The binder covers a largely nonpolar helical surface of its target, together with nearby strands and loops and a rim of charged side chains. The target is a methylated-DNA-[protein]-cysteine S-methyltransferase DNA binding domain-containing protein from Alphaproteobacteria.

Target sequence: MVHVIPPGAPGYREANGGAMVVSSPAEVDEFVRRIGPGEVATLDDLRAALARRHGVETACPVSTAIFAGMSARAAEELRHAGQAAEQLTPWWRVLKRGGFLNPKLPGGVERQKMLLEAEGVRVSPLRKQLAVFDYEARWPADL

The starting minibinder, 81 residues long: MPEIISEEDLKELKELGKGGSSLLKAFVEAGNDYEKLRKIIEDNYDEPLSEEEMEEAARVVTLQAYRGYREFLEEWKRRRR

The two are predicted to dock like this:
């Protein structure tokens, strides 16, 4: 959904008087699936890609984060039901701003760390959190 | 907060979502209940939001979750086999 956002809405400043896209669960899932093994993207990287697809200034920060979380929870439920790992939406490749791991994703930061390290992505401590220091070098070719 | 989704449409989504993922079910269960929607946003989004931002976020996130609901649910069920 593309619309001009009202003052006070999330993403208003980033839209700079222009339009914002509010994506859908399926569209966000599609974009997360574009992040390949050994690659990572922040939520802001996903928002930029969504904005580019829709020809607008920005994407909603709240919907993008929440729908990425839907993909993560759905993928973990599919894994528990027996879905092969390579068929799961690769939700663990999505980071917070600054390359930080996200404690609100299924299994917390330790599970995200394990999945990233299995793909050769180095995770390191930073300010009492976990981060991928080289996240900018791991940007997806296909996003 | 104004009604985001009609009670008729919400009833349909609750039936469709019985086999769906936990967060998707949480949105459908919350319906037009702003305090439940606020809780979902707070549990899944890290940045602070003003009251105006939270109200608009609740409205637009819920609306888009409902608009894309069938597509996401159908894809999820297909992968589940």
């Amino acid at each position: 959904m593309v619309h001009v956002i009202p003052p006070g809405a999330p993403g208003y400043r980033e839209a700079n008087g222009g339009a914002m896209v509010v994506s859908s669960p399926a569209e966000v899932d599609e974009f997360v699936r574009r992040i390949g093994p050994g690659e990572v993207a922040t939520l802001d990287d996903l928002r930029a890609a969504l904005a580019r697809r829709h020809g607008v200034e920005t994407a909603c920060p709240v919907s993008t984060a929440i729908f990425a979380g839907m993909s993560a929870r759905a993928a973990e439920e599919l894994r528990h039901a027996g879905q092969a790992a390579e068929q799961l939406t690769p939700w663990w490749r999505v980071l917070k701003r600054g390359g930080f791991l996200n404690p609100k994703l299924p299994g917390g930061v330790e599970r995200q760390k394990m999945l990233l390290e299995a793909e050769g992505v180095r995770v390191s401590p930073l300010r009492k959190q976990l981060a991928v220091f080289d996240y900018e070098a791991r940007w997806p070719a296909d996003l | 907060m104004p009604e985001i989704i009609s009670e008729e449409d919400l009833k349909e989504l609750k039936e469709l979502g019985k086999g769906g993922s936990s967060l998707l079910k949480a949105f459908v269960e919350a319906g037009n209940d702003y305090e439940k929607l606020r809780k979902i946003i707070e549990d899944n989004y890290d940045e602070p939001l003003s009251e105006e931002e939270m109200e608009e976020a609740a409205r637009v996130v819920t609306l888009q979750a409902y608009r894309g609901y069938r597509e996401f649910l159908e894809e999820w069920k297909r992968r589940r086999r």

All structures here are computed, and each outcome comes from comparing modelled interfaces, not from measurement. Edits are always to the binder, and each design is built on and judged against the best so far, the parent sequence.

After D43F + Q64Y, does the binder hold the target more or less avidly?

Prediction: Less avidly, it seems. Binder Gln64 packs against target Met1, Val22 and Phe67 and hydrogen-bonds to the backbone of Val22 and Ser23. Tyrosine touches only target His3 and Val22. Losing the amide's bonds probably outweighs the backbone hydrogen bond that Phe43 gains to target Lys104.

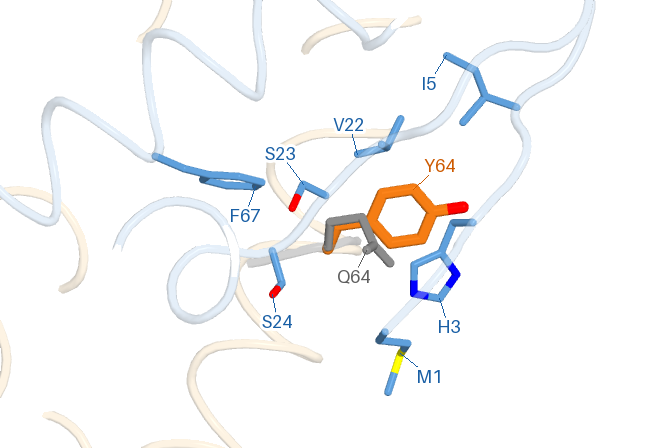
Q64Y, with the old side chain gray, the new one orange, and target residues including Val22, Ser23 and Phe67 blue. Throughout, dashed lines are the polar contacts of just the one model drawn; the text counts only contacts that most of the models share.

Does Y45M + V61W help or hurt?

Prediction: It hurts badly. In the parent sequence, binder Tyr45 rests on target Pro61, Val62 and Ala65, while binder Val61 nestles among target Val62, Ser63, Ile66 and Phe67. The edited binder cannot be placed reliably, so crowding by tryptophan and the missing tyrosine ring are only possible explanations.

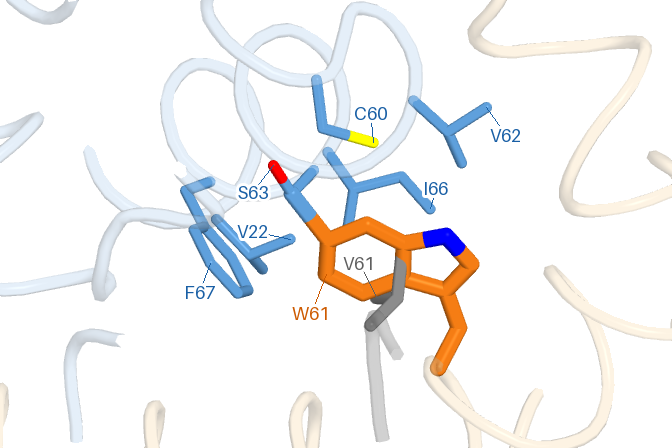
V61W with target Val62, Ser63, Ile66 and Phe67.

Can you tell me whether binding gets worse or better with D46E + A57E?

Prediction: Most likely neither. Binder Glu46 keeps the salt bridge to target Lys96 but drops the one to Lys104. Binder Glu57 still touches target Val62 and adds Tyr12. Gains and losses may cancel, and the parent sequence stays.

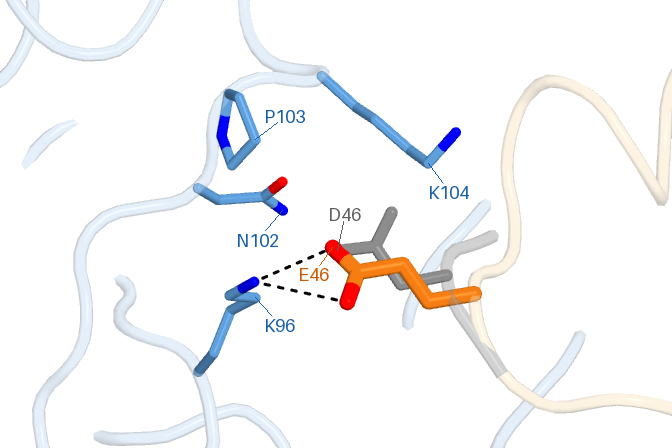
D46E with target Lys96 and Lys104.

Is V61R + R81Y favourable or unfavourable for binding?

Prediction: Strongly unfavourable. Of valine's target partners, Arg61 retains only Ser63, and binder Gln64 loses its bonds to the target backbone. Position 81 has no lasting contact before or after, so the likelier cause is a long, charged side chain in a nonpolar site.

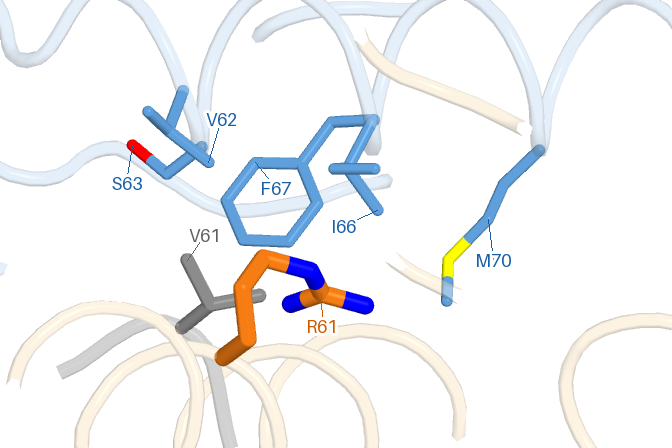
V61R with target Val62, Ser63, Ile66 and Phe67.

After L24V + E53R, is the target bound more or less avidly?

Prediction: Apparently neither; binding looks unchanged. Binder Val24 meets target Met70 as leucine does. Position 53 trades a backbone hydrogen bond with target Gly8, and contact with Ala9 and Pro10, for a salt bridge to Glu14, perhaps an even exchange. Neither edit is kept.

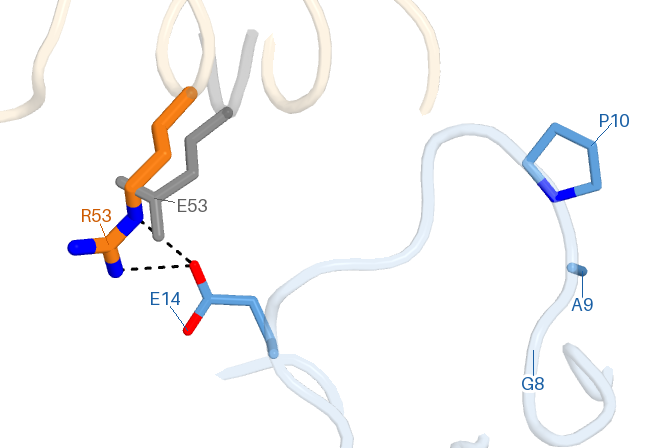
E53R with target Gly8, Ala9, Pro10 and Glu14.

Will S21P + W76F help or hurt?

Prediction: It helps, and both edits enter the parent sequence. Binder Pro21 touches target Ala74, as serine does, and may stiffen the loop leading into the binder's second helix. Phe76 keeps tryptophan's contacts with target Ala74 and Leu78 and adds Glu77. Either edit could be responsible.

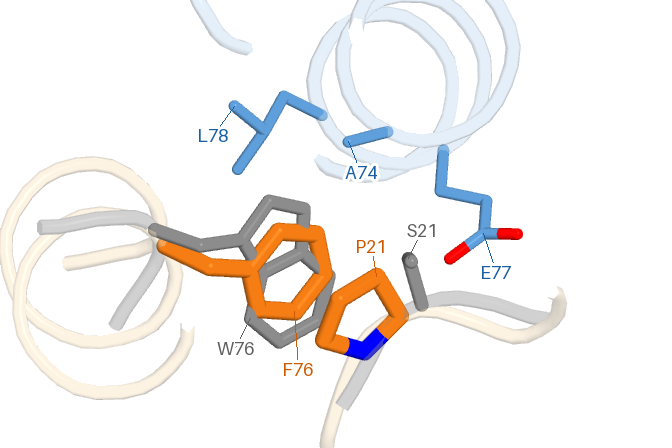
S21P + W76F with target Ala74, Glu77 and Leu78.

Would you expect worse or better binding with S22I + R80Y?

Prediction: Worse, most likely. Binder Ser22 hydrogen-bonds to target Glu77 through both backbone and hydroxyl, and isoleucine keeps only the backbone bond. Tyr80 stays on target Leu78 and adds Gln83, but binder Tyr45 and Phe72 lose target Pro61 and Met70, respectively. The cost may be spread over these losses.

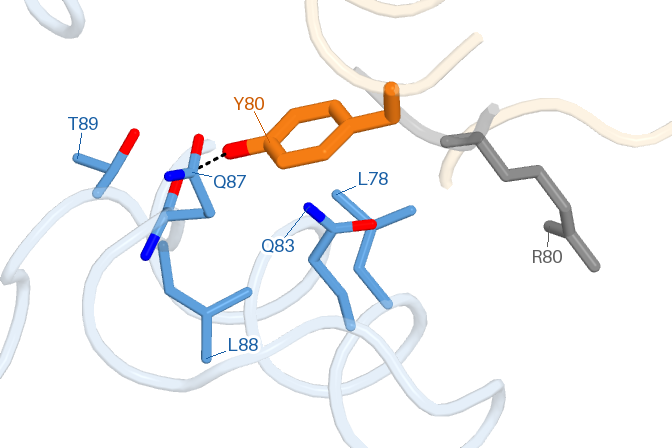
R80Y with target Leu78 and Gln83, the old binder overlaid on the new pose.

Would you call N44D + F76W favourable or unfavourable?

Prediction: Unfavourable. Binder Asp44 turns a hydrogen bond with target Arg73 into a salt bridge, and Trp76 exchanges contact with target Glu77 for a bond to the backbone of Ala74. Elsewhere, binder Ile41 and Asp46 lose packing against target Ile66 and Lys96, respectively, which may outweigh the new charge pair.

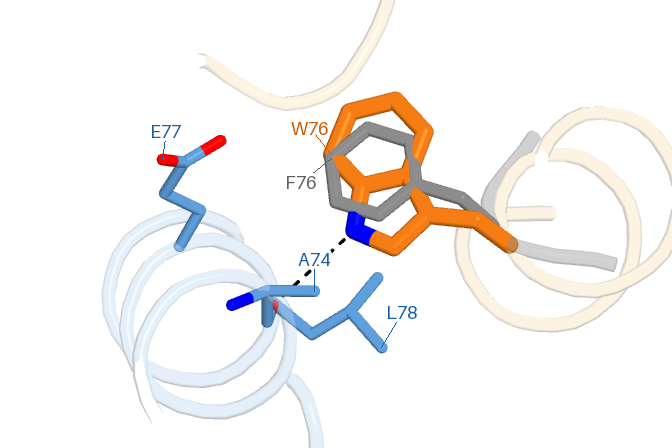
F76W with target Ala74, Glu77 and Leu78.

With Q64V + A65Y, does the binder grip more or less avidly?

Prediction: Less avidly, it seems. Binder Tyr65 extends from target Phe67 to Met70, but Val64 leaves Phe67 and cannot bond to the backbone of target Val22 and Ser23. Both replacements of Gln64 sacrifice those bonds, which suggests that its amide matters.

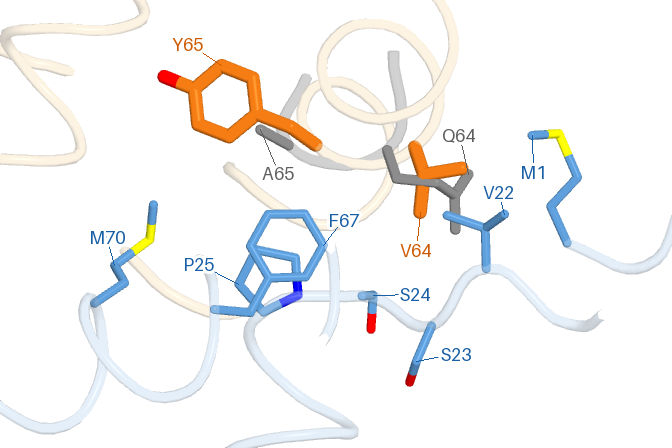
Q64V + A65Y with target Val22, Ser23, Phe67 and Met70.

Does N44D + E53F help binding or hurt it?

Prediction: It hurts a great deal. Binder Asp44 again pairs with target Arg73. Phe53 gives up the backbone bond to target Gly8 and lies against Gly11 and Val62. The Arg53 design loses that bond without evident harm, so its loss alone is an insufficient explanation; the ring or Asp44 may contribute.

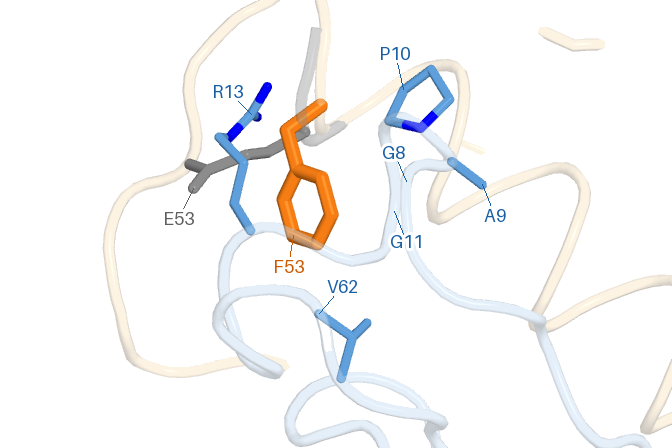
E53F with target Gly8, Gly11 and Val62.

Can you say whether F27L + Y45K makes binding worse or better?

Prediction: Far worse, most likely. The edits remove two binder rings, Phe27 from target Ile66 and Met70, and Tyr45 from target Pro61, Val62 and Ala65. Lysine's charge plausibly suits this nonpolar patch poorly, though the modelled complex is too uncertain to show new contacts.

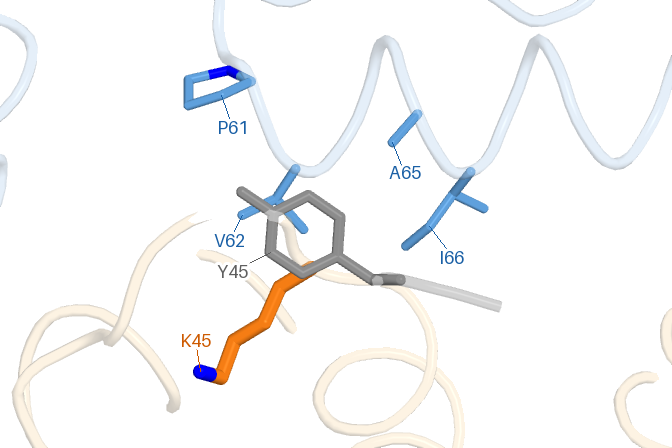
Y45K with target Pro61, Val62, Ala65 and Ile66.

Is the effect of Y45F + R80F favourable or unfavourable?

Prediction: Unfavourable. Binder Phe45 keeps tyrosine's partners, and Phe80, like arginine, meets target Leu78. Binder Phe76 and Arg79 lose a little packing, but the contacts do not clearly explain the decline.

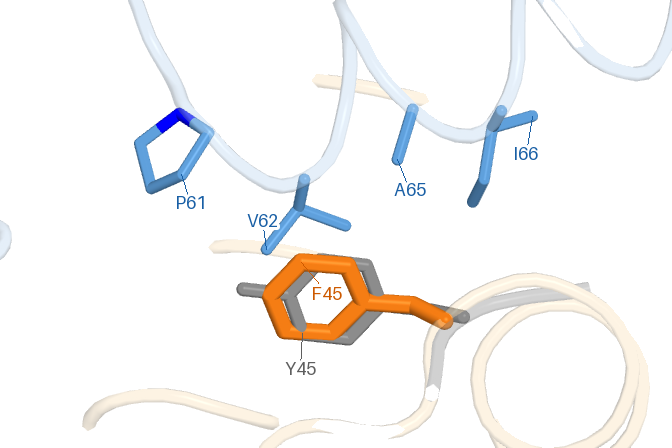
Y45F with target Pro61, Val62 and Ala65.

After S22Y + D43E, is binding more or less avid?

Prediction: Apparently neither, so the parent sequence stands. Binder Tyr22 retains only the backbone bond to target Glu77, and position 43 still just grazes target Lys104. Serine's side-chain bond therefore looks dispensable, which cautions against blaming it for the Ile22 design's decline.

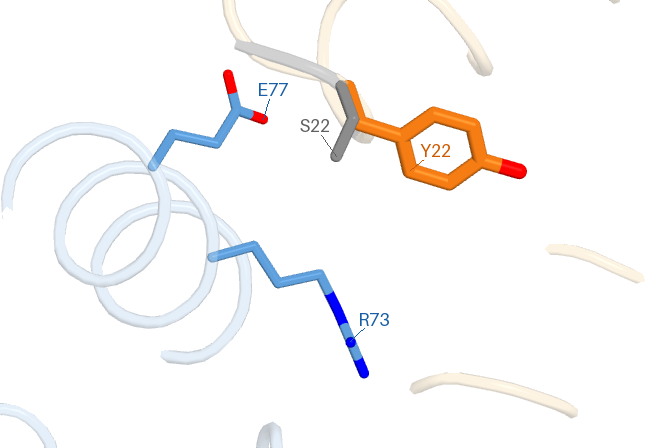
S22Y with target Arg73 and Glu77.

What about F76W + R79V: does it help or hurt?

Prediction: It helps, and this design becomes the parent sequence. Binder Arg79 forms a salt bridge with target Asp29 and a hydrogen bond to Thr89, but sits near the target's positive Arg33. Valine sheds these interactions, keeps target Leu78 and the backbone bond to Gln83, and adds packing on Gln83. Relief of repulsion may contribute. Restored Trp76 covers target Ala74 and Leu78, and its share cannot be separated.

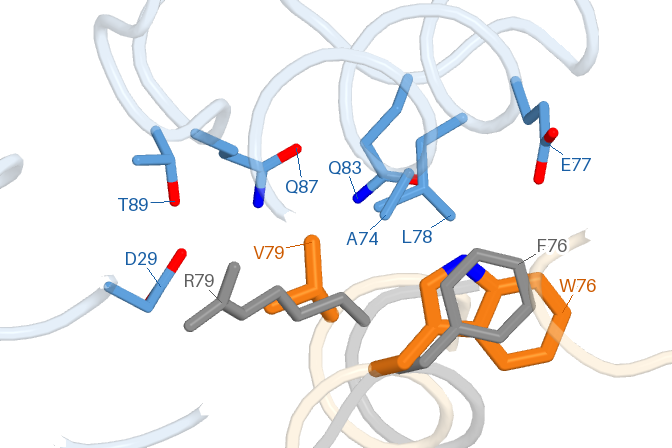
F76W + R79V with target Asp29, Ala74, Leu78 and Gln83.

Does binding get worse or better with L63F + W76R?

Prediction: Much worse, most likely. Binder Phe63 makes fuller contact with target Met1, but Arg76 abandons target Ala74 and Leu78 and finds no stable partner. Binder Glu71 and Phe72 also lose contacts, as though the ring at 76 anchors this end of the helix.

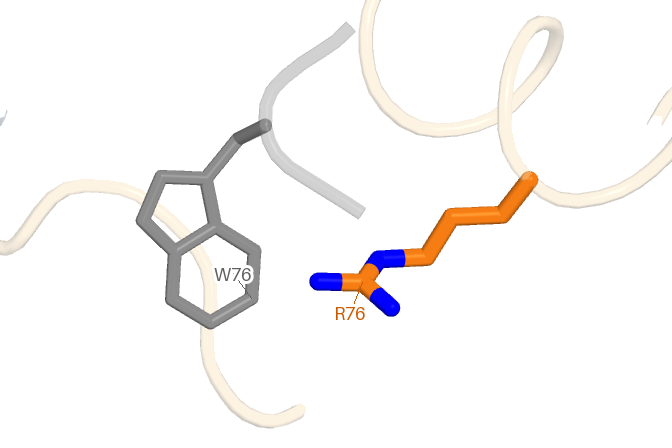
W76R, the old binder overlaid on the new pose, with no target residue near enough to draw.

Is A65M + E75F favourable or unfavourable for binding?

Prediction: Highly unfavourable. Binder Phe75 replaces a repulsion from target Asp29 with packing on Ala26 and Asp29. Met65 reaches beyond target Phe67 to Met70, while binder Leu24 and Phe27 both lose that methionine. A larger residue at 65 may displace its neighbours.

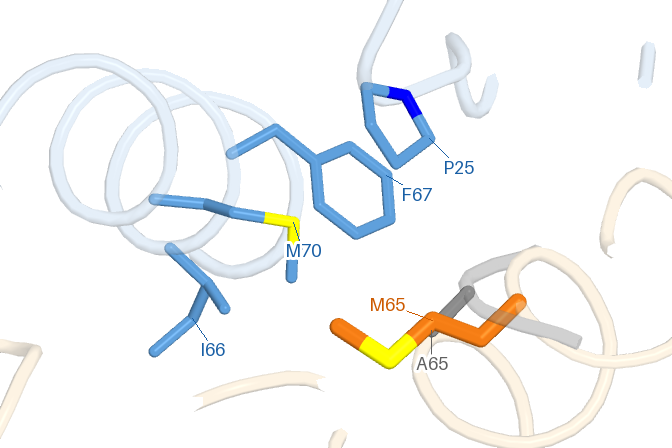
A65M with target Phe67 and Met70.

After V61I + V79L, does the binder attach more or less avidly?

Prediction: Less avidly, it seems. Binder Ile61 keeps all of valine's partners, yet nearby Ala65 loses target Phe67. Leu79 holds target Leu78 but loses both packing and backbone bonding with Gln83. Even one extra carbon may be too much at one or both sites.

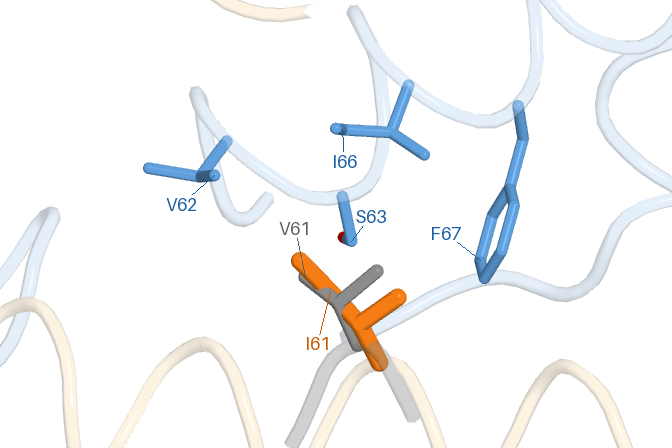
V61I with target Val62, Ser63, Ile66 and Phe67.

Do you expect I41R + E56Q to help or hurt?

Prediction: It hurts severely, and no dependable binding arrangement emerges. In the parent sequence, binder Ile41 brushes target Val62 and Ile66, and Glu56 lies against target Ala9 and Pro10. Arginine might disturb this nonpolar edge or the binder's own fold, but that is conjecture.

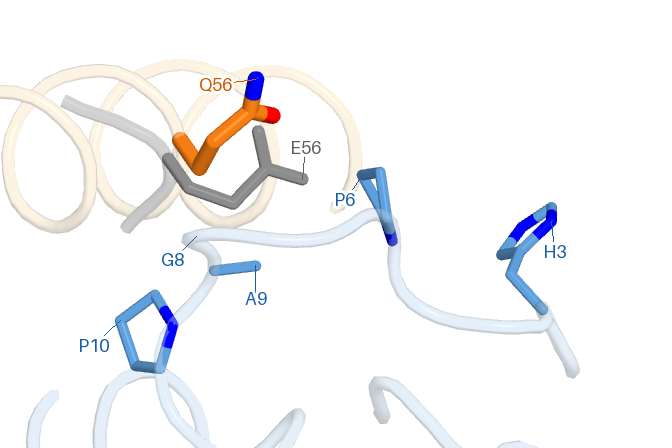
E56Q with target Pro6, Ala9 and Pro10.

Can you tell me whether V60I + W76E binds worse or better?

Prediction: Worse, most likely. Binder Ile60 keeps target Val22 but loses Met1, and Glu76 comes away from target Ala74 and Leu78. Either charge at 76 forfeits these contacts, suggesting that the patch needs a nonpolar partner.

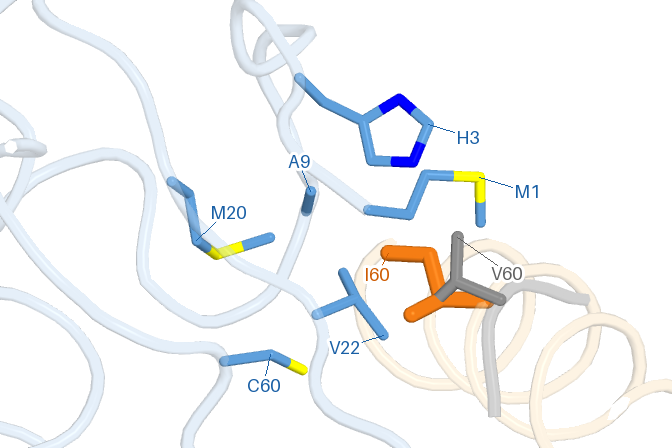
V60I with target Met1 and Val22.

The best design overall is the one produced by F76W + R79V, and its predicted binding is far better than the starting design's. Because position 76 returns to tryptophan, its net edits are S21P + R79V.

Final sequence: MPEIISEEDLKELKELGKGGPSLLKAFVEAGNDYEKLRKIIEDNYDEPLSEEEMEEAARVVTLQAYRGYREFLEEWKRVRR

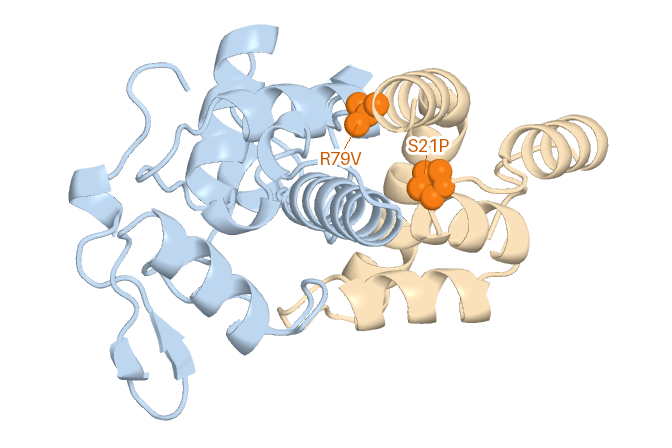
The final complex, with the target pale blue, the binder pale orange, and the changed side chains, Pro21 and Val79, as orange spheres.

What, then, does this target want from a binder? Since the edits come in pairs, preferences at single positions remain inferences. At the centre, the predictions favour compact side chains, binder Val61 and Ala65, against the patch formed by target Val62, Ile66 and Phe67. Around them, they favour keeping binder Phe27 over target Ile66 and Met70, Tyr45 over target Pro61, Val62 and Ala65, and the amide of Gln64 bonded to the target backbone at Val22 and Ser23.

Towards target Ala74 and Leu78, the favoured binder combines an aromatic ring at 76, either tryptophan or phenylalanine, with proline at 21 and valine at 79. The rim appears more forgiving, as designs carrying Tyr22, Glu43, Glu46 or Arg53 fare about as well as their parent sequences.

The predictions argue against charge at binder positions 41, 45, 61 and 76, extra bulk at 61 and 65, and replacing Gln64. Both designs with Asp44 also decline despite a new salt bridge. Above all, they favour preserving the close nonpolar fit over adding contacts that disturb it.